The target is a DUF202 domain-containing protein from Gammaproteobacteria.

Target sequence: MNTEDRIKEIDKKIRMQSLMDAPGSAMVGLGLYAKFAADGDAFHPLLNDATVVNAMLSVGAAIMIWGGYRIFALYRERRRIVNEVGF

Starting binder sequence: SLFAKNVAFVLGVIPLVVVKRLERAGKSPEYVERTASELVDLATAIVDGLEGFEEENDELVRRYLNN

Predicted starting complex, target first:
């Protein structure tokens, strides 16, 4: 497999991981609003349940932390491949 | 990029929540505005740094692939 194909595969993984992170960021943003700003007056009854909100924040944060780690690792691999070819 | 947009969304929510909490605590409008401005500035700097990192990586790849 040539270098261009390897980089294209990494770029696909970065895009896919970013797409999978989007629900995580939405969960964190909504969770922060529901927990600290809405004071039990959120627009949906589930967002007023402390257990639901805490679970949403926890899952969302886990998705974002793991996804961010993977994206930075993919960018490091992408750079490493280019450096190999350059020699 | 979508990754930077995901991060920017979360960082943008934080000033909104802090403003609401400070207003409930009875802080002056000037104090609330100054705090929000500082948080937005910090969020902007973080997002700009992230986008810069992504662009540097993209430039490296373009340079090698075009030669």
């Amino acid at each position: 497999m040539n270098t261009e194909d390897r980089i294209k595969e990494i770029d696909k993984k970065i895009r896919m991981q970013s797409l999978m992170d989007a629900p995580g960021s939405a969960m964190v943003g909504l969770g922060l609003y529901a927990k600290f700003a809405a004071d039990g007056d959120a627009f949906h009854p589930l967002l007023n349940d402390a257990t639901v909100v805490n679970a949403m924040l926890s899952v969302g944060a886990a998705i974002m932390i793991w996804g961010g780690y993977r994206i930075f690792a993919l960018y490091r691999e992408r750079r490493r491949i280019v450096n190999e070819v350059g020699f | 990029s979508l990754f930077a947009k995901n991060v920017a969304f979360v960082l943008g929510v934080i000033p909104l929540v802090v403003v609401k909490r400070l207003e409930r605590a009875g802080k002056s409008p000037e104090y609330v505005e100054r705090t929000a401005s500082e948080l937005v500035d910090l969020a902007t700097a973080i997002v700009d740094g992230l986008e810069g990192f992504e662009e540097e990586n993209d430039e490296l790849v373009r340079r090698y692939l075009n030669n």

All structures and binding effects here come from computation, and none has been measured.

The first round changes Asn6 to Ser in the binder's first helix. The asparagine hydrogen-bonds to the backbone of target Ser18 and lies against Ala22 and Ser25. In the Ser6 variant, predicted recognition of the target is poorer than in the starting design, which remains the incumbent. Serine only grazes the surface and is probably too short to make the hydrogen bond. Small gains by binder Leu2 and Phe9 do not compensate.

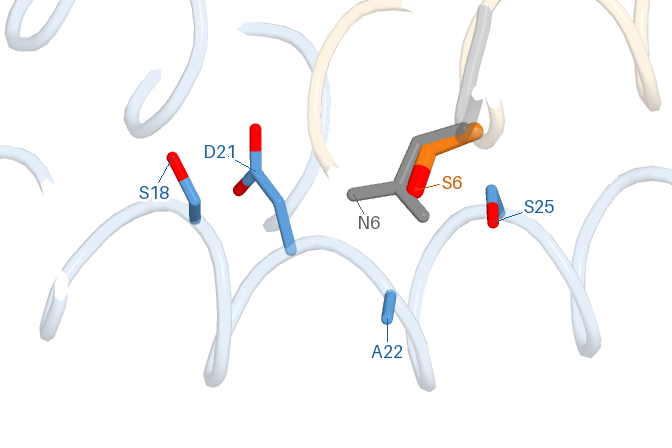
Asn6 to Ser near target Ser18, Asp21, Ala22 and Ser25, with the old side chain gray, the new one orange and target residues blue. Throughout, dashed lines are the polar contacts of just the one model drawn; a bond that most other predictions lack is treated as absent in the text.

Next comes Asn57 to Leu, in the binder's second helix. Asn57 rests on target Tyr75 and hydrogen-bonds to its backbone and to Arg78. Bearing this substitution, the binder is predicted to bind much less strongly, and it has no reliable docked position. Leucine is similar in size but its side chain cannot hydrogen-bond, which suggests that this site needs a polar group.

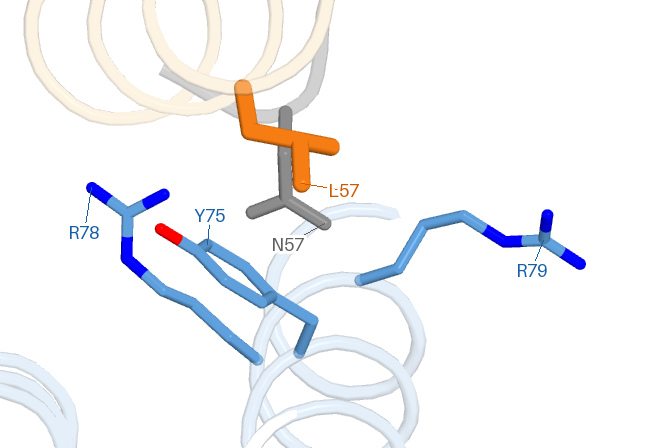
Asn57 to Leu, with target Tyr75, Arg78 and Arg79.

Arg21 to Phe alters a first-helix residue that hydrogen-bonds to the backbone of target Phe36 and forms a salt bridge with Asp39. The sequence containing Phe21 is expected to bind more loosely, and its placement on the target is uncertain. A phenyl ring can make neither polar interaction, a likely reason for the loss.

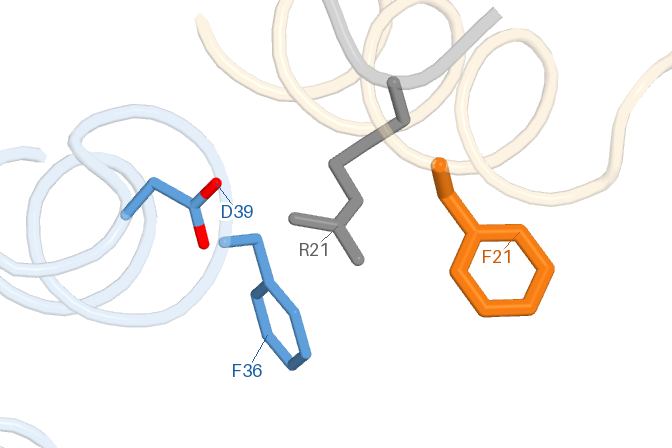
Arg21 to Phe, with target Phe36 and Asp39.

Back in the second helix, the binder's Val61, which sits against target Ile7 and Arg78, is changed to Gly. Modelled recognition is far poorer than in the incumbent, and no convincing binding geometry emerges. Glycine removes the nonpolar side chain and also tends to destabilize helices, so either effect could be responsible.

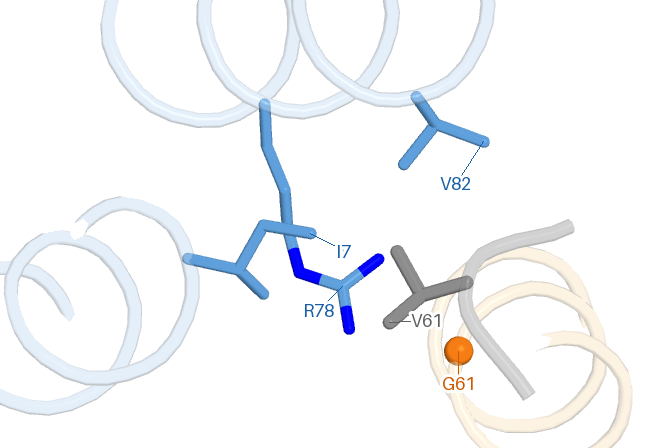
Val61 to Gly, with target Ile7, Arg78 and Val82.

Leu42 to Arg involves a second-helix residue with no persistent contact with the target. With this substitution, the binder is predicted to bind more strongly, and the variant becomes the incumbent. Arg42 makes no steady contact either, although binder Val17 and Arg24 now lean on target Ala37. The effect is presumably indirect, perhaps through the way the helices settle, but the contacts do not establish a cause.

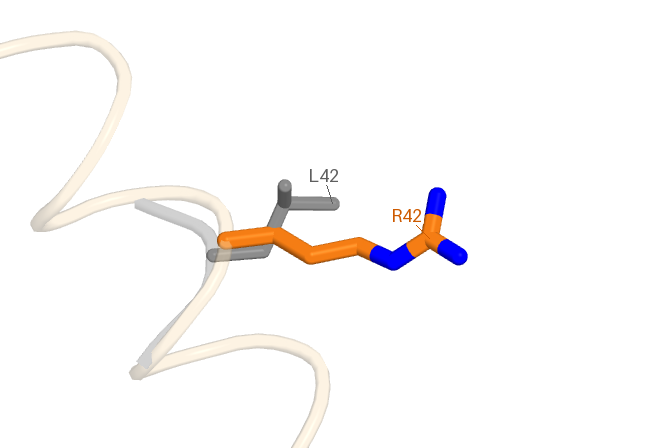
Leu42 to Arg, with no target residue near enough to be drawn.

With Arg42 in place, the following round tries Leu2 to Phe. The binder's Leu2 lies against target Ser18 and Leu19. The sequence containing Phe2 binds more loosely in the prediction. The ring touches the same residues, and binder Tyr64 even picks up target Ile7, so the contacts leave the decline unexplained. A flat ring may simply fit here less well than leucine.

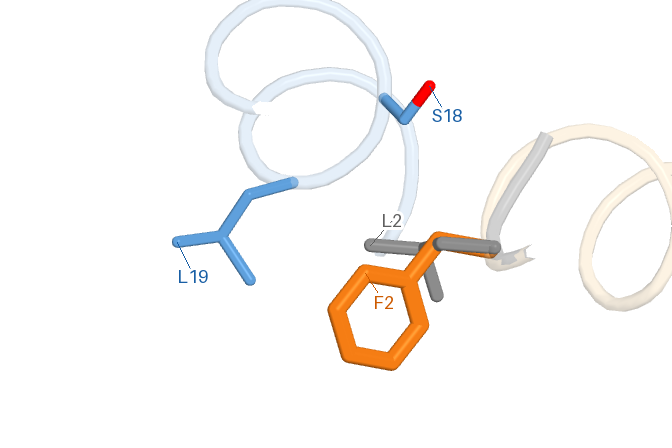
Leu2 to Phe, with target Ser18 and Leu19.

Asn57 to Gln revisits the binder residue that packs against target Tyr75 and hydrogen-bonds to its backbone and to Arg78. In the Gln57 variant, computed recognition improves over the incumbent, and the change is carried forward. Glutamine stays on Tyr75 but gives up the bond to its backbone, and a hydrogen bond to Arg78 runs through the binder's main chain. Binder Leu50 also loses touch with target Phe72. The gain is not obvious from these contacts, though the contrast with leucine suggests that an amide suits this arginine-rich patch, and a longer one may sit more comfortably.

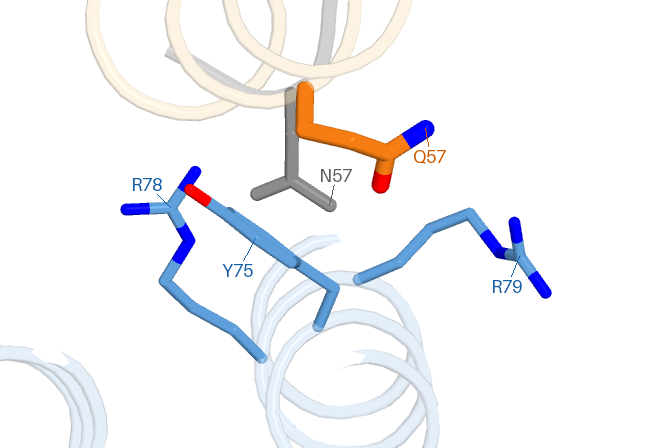
Asn57 to Gln, with target Tyr75, Arg78 and Arg79.

One turn along the helix, Leu60 to Ile changes a binder residue that rests on target Arg79. Bearing isoleucine, the binder has about the same predicted binding strength, so the incumbent keeps leucine. Ile60 touches both Arg79 and Val82, and binder Tyr64 also reaches Val82. Either aliphatic isomer seems to serve, and the added contacts bring no clear benefit.

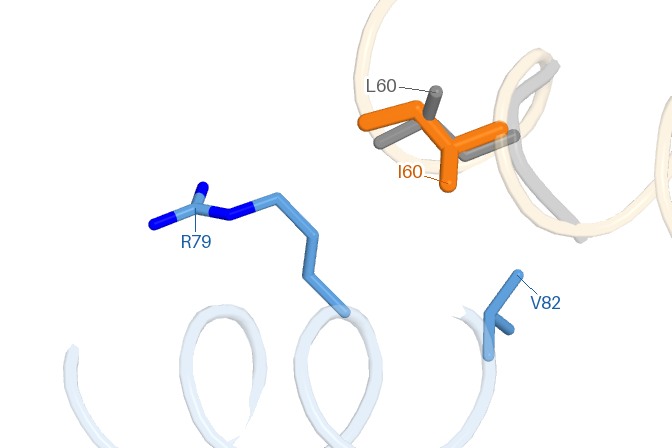
Leu60 to Ile, with target Arg79 and Val82.

Then Arg21 is changed to Gln. In the incumbent, this binder arginine lies against target Phe36 and hydrogen-bonds to its backbone. The sequence containing Gln21 is computed to bind about as tightly, and Arg21 stays. Glutamine preserves the hydrogen bond, while nearby binder Val17 trades target Tyr33 and Ala37 for Leu32, and binder Arg24 packs less closely on Asp39. Taken with the phenylalanine result, this suggests that position 21 needs a hydrogen-bond donor more than a charge.

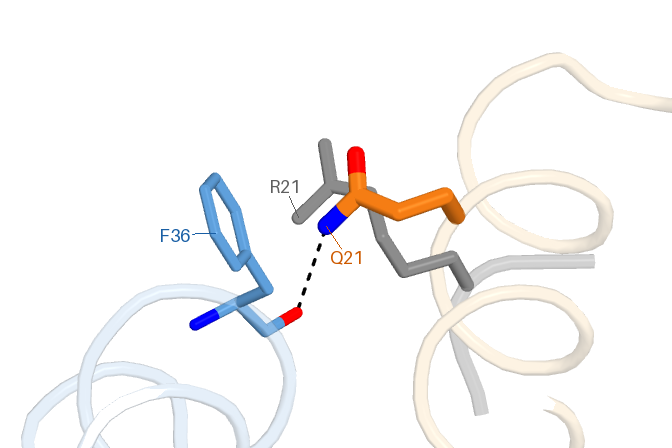
Arg21 to Gln, with target Phe36.

Asn6 to Asp puts a charge on the binder residue that bonds to the backbone of target Ser18 and touches Ala22 and Ser25. Predicted recognition is poorer than in the incumbent. Aspartate keeps the packing, but its hydrogen bond is to the backbone of Ala22, and binder Val17 loses target Tyr33. Serine and aspartate both forfeit the Ser18 bond, which points to the amide as the useful feature. Repulsion from target Asp21 may add to the cost here.

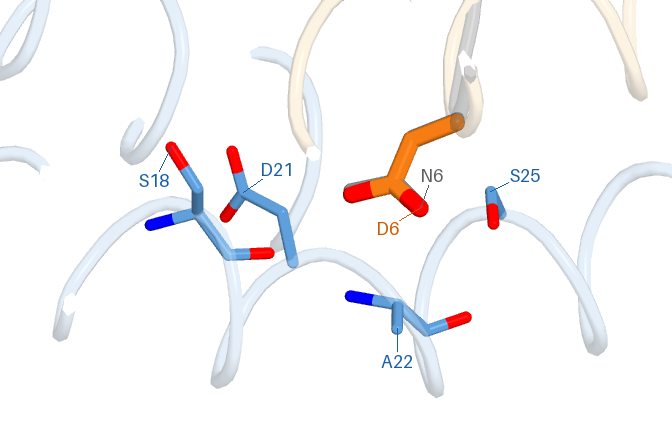
Asn6 to Asp, with target Ser18, Asp21, Ala22 and Ser25.

Val17 to Phe enlarges a first-helix residue nestled against target Tyr33, Phe36 and Ala37. With this substitution, the binder is expected to bind much less strongly. The ring touches only Phe36. Binder Arg21 and Arg24 lose their hydrogen bonds to the backbone of target Phe36 and Ala37, and binder Phe9 comes away from Ala26. The extra bulk probably props the helix off the surface and disturbs its neighbours.

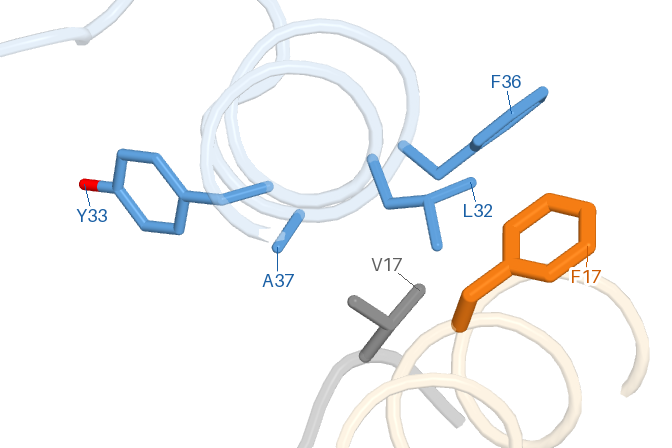
Val17 to Phe, with target Leu32, Tyr33, Phe36 and Ala37.

Near the binder's amino terminus, Phe3 to Leu replaces a ring that covers target Gly68, Ile71 and Phe72. The sequence containing Leu3 is modelled as binding more loosely. Leucine reaches only Ile71, and binder Glu54 loses target Tyr75, although binder Asn6 gains a hydrogen bond to Ser25. Leucine appears to be a poor match for this site, but the lost packing need not be the reason.

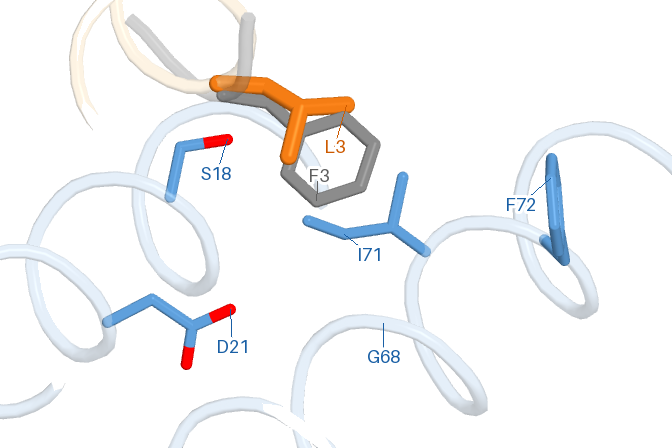
Phe3 to Leu, with target Ser18, Asp21, Gly68, Ile71 and Phe72.

Phe3 to Asn replaces the same ring, which in the incumbent still lies on target Gly68, Ile71 and Phe72. In the Asn3 variant, predicted recognition is improved, and it becomes the new incumbent. Like leucine, asparagine touches only Ile71, and binder Val17 loses target Tyr33. Contacts therefore cannot explain why the two substitutions diverge. A small polar residue may be better suited to the start of the helix, close to target Ser18 and Asp21, though no steady hydrogen bond supports that idea.

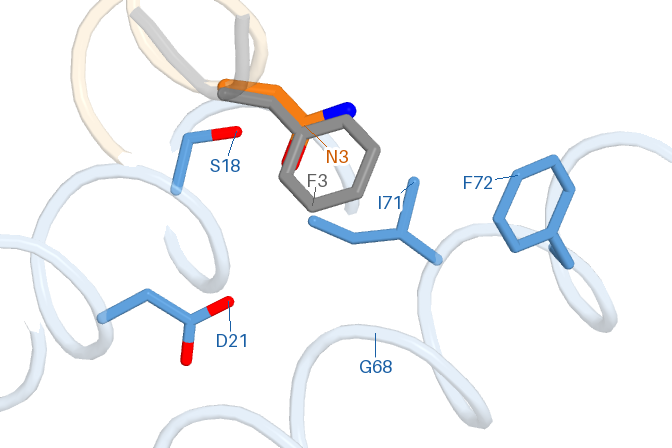
Phe3 to Asn, with target Ser18, Asp21, Gly68, Ile71 and Phe72.

On this background, Val13 to Leu lengthens the binder side chain that sits over target Gly29. Bearing leucine, the binder is predicted to bind less strongly. Leu13 still touches Gly29 and finds no further partner. Glycine lets a neighbouring helix approach closely, and the longer side chain may hinder that approach.

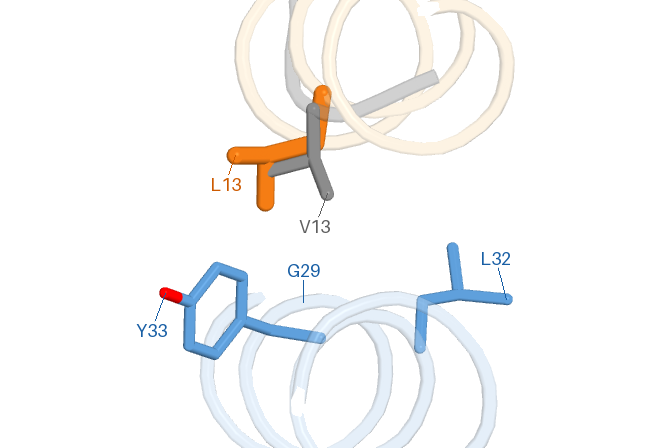
Val13 to Leu, with target Gly29, Leu32 and Tyr33.

Val10 to Ile adds a single carbon to a binder residue seated among target Ser25, Val28 and Met64. The sequence containing Ile10 is computed to bind more loosely. Its partners are unchanged, so the contacts offer no direct explanation. Plausibly valine already fills the available space.

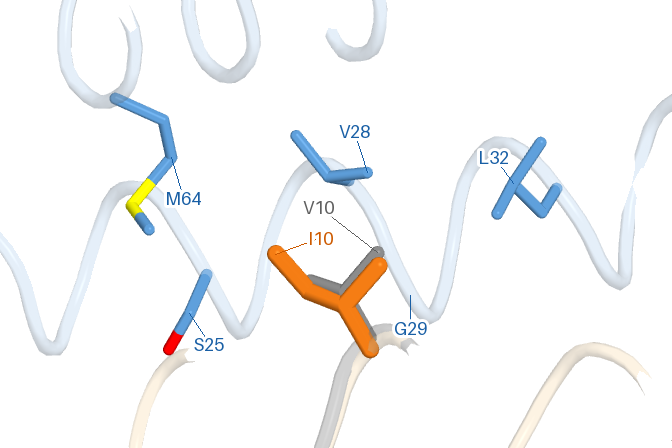
Val10 to Ile, with target Ser25, Val28, Gly29, Leu32 and Met64.

Val7 to Trp concerns a first-helix residue that only brushes target Met64. In the Trp7 variant, modelled recognition is about equal to that of the incumbent, and valine is retained. The indole packs against Met64, and binder Tyr64 gains a contact with target Phe87. This position seems to lie at the rim of the interface, where there is room for bulk but little reward for it.

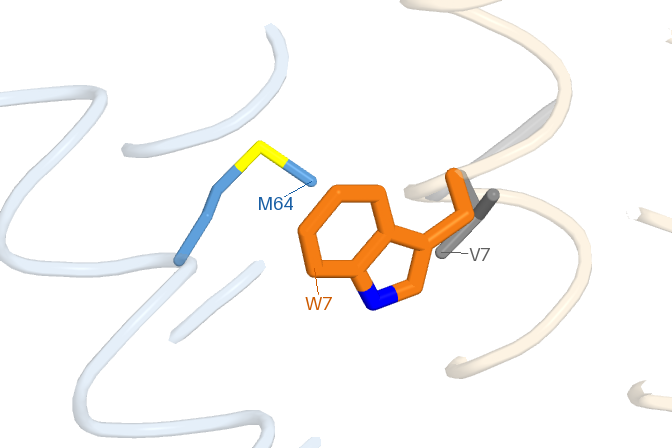
Val7 to Trp, with target Met64.

Arg24 to Tyr changes the binder residue that lies against target Asp39 and forms a salt bridge with it. With tyrosine here, the binder is predicted to bind much less strongly and cannot be placed on the target with confidence. The likely cause is the loss of the charge pair with this loop aspartate, although the rigid ring may also fit badly.

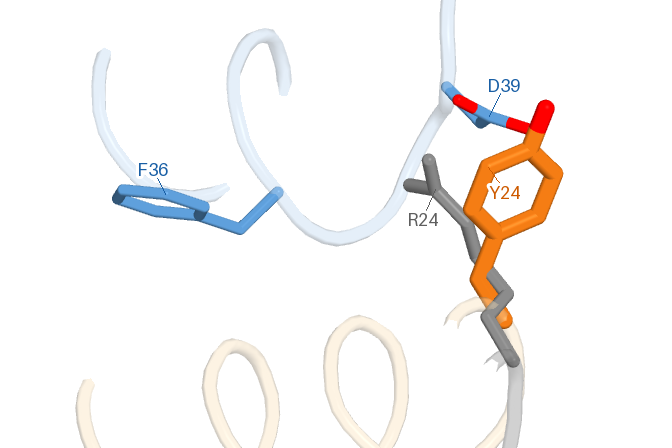
Arg24 to Tyr, with target Phe36 and Asp39.

The best design overall carries Leu42 to Arg, Asn57 to Gln and Phe3 to Asn. It is predicted to bind far better than the starting design, and its interface is modelled with confidence. In that model, binder Gln57 also hydrogen-bonds to target Arg79.

Final binder sequence: SLNAKNVAFVLGVIPLVVVKRLERAGKSPEYVERTASELVDRATAIVDGLEGFEEEQDELVRRYLNN

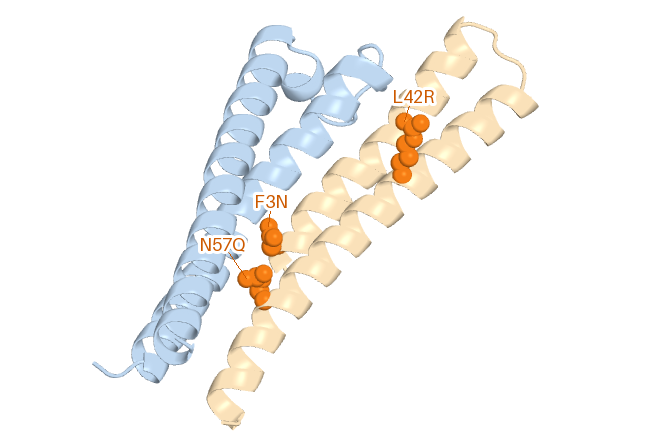
The whole final complex, with the target pale blue, the binder pale orange and the side chains that differ from the start as orange spheres.

The predictions favor a first helix with compact nonpolar residues along its middle. Binder Val10, Val13 and Val17 follow the target surface from Ser25 past Gly29 to Phe36, and each enlargement tried there is unfavorable. Polar interactions flank this stretch. On one side, Asn6 bonds to the backbone of target Ser18, and neither serine nor aspartate replaces it. On the other, position 21 appears to need a donor, arginine or glutamine, for the backbone of target Phe36, while Arg24 pairs with target Asp39. Aromatic rings are best avoided at both. Near the amino terminus, the models prefer leucine to phenylalanine at position 2, and asparagine to either of them at position 3.

On the second helix, the predictions favor an amide at position 57, with glutamine the best tried, facing target Tyr75, Arg78 and Arg79. They also favor valine over glycine at 61, against target Ile7 and Arg78, while 60 accepts leucine or isoleucine. Binder Phe9, Phe53, Asp58 and Tyr64 add packing or charge pairing, but remain untested. Away from the interface, arginine is preferred to leucine at 42. Extra contact alone, as with tryptophan at 7, brings no predicted gain, and the models instead favor a close fit with well-placed polar groups.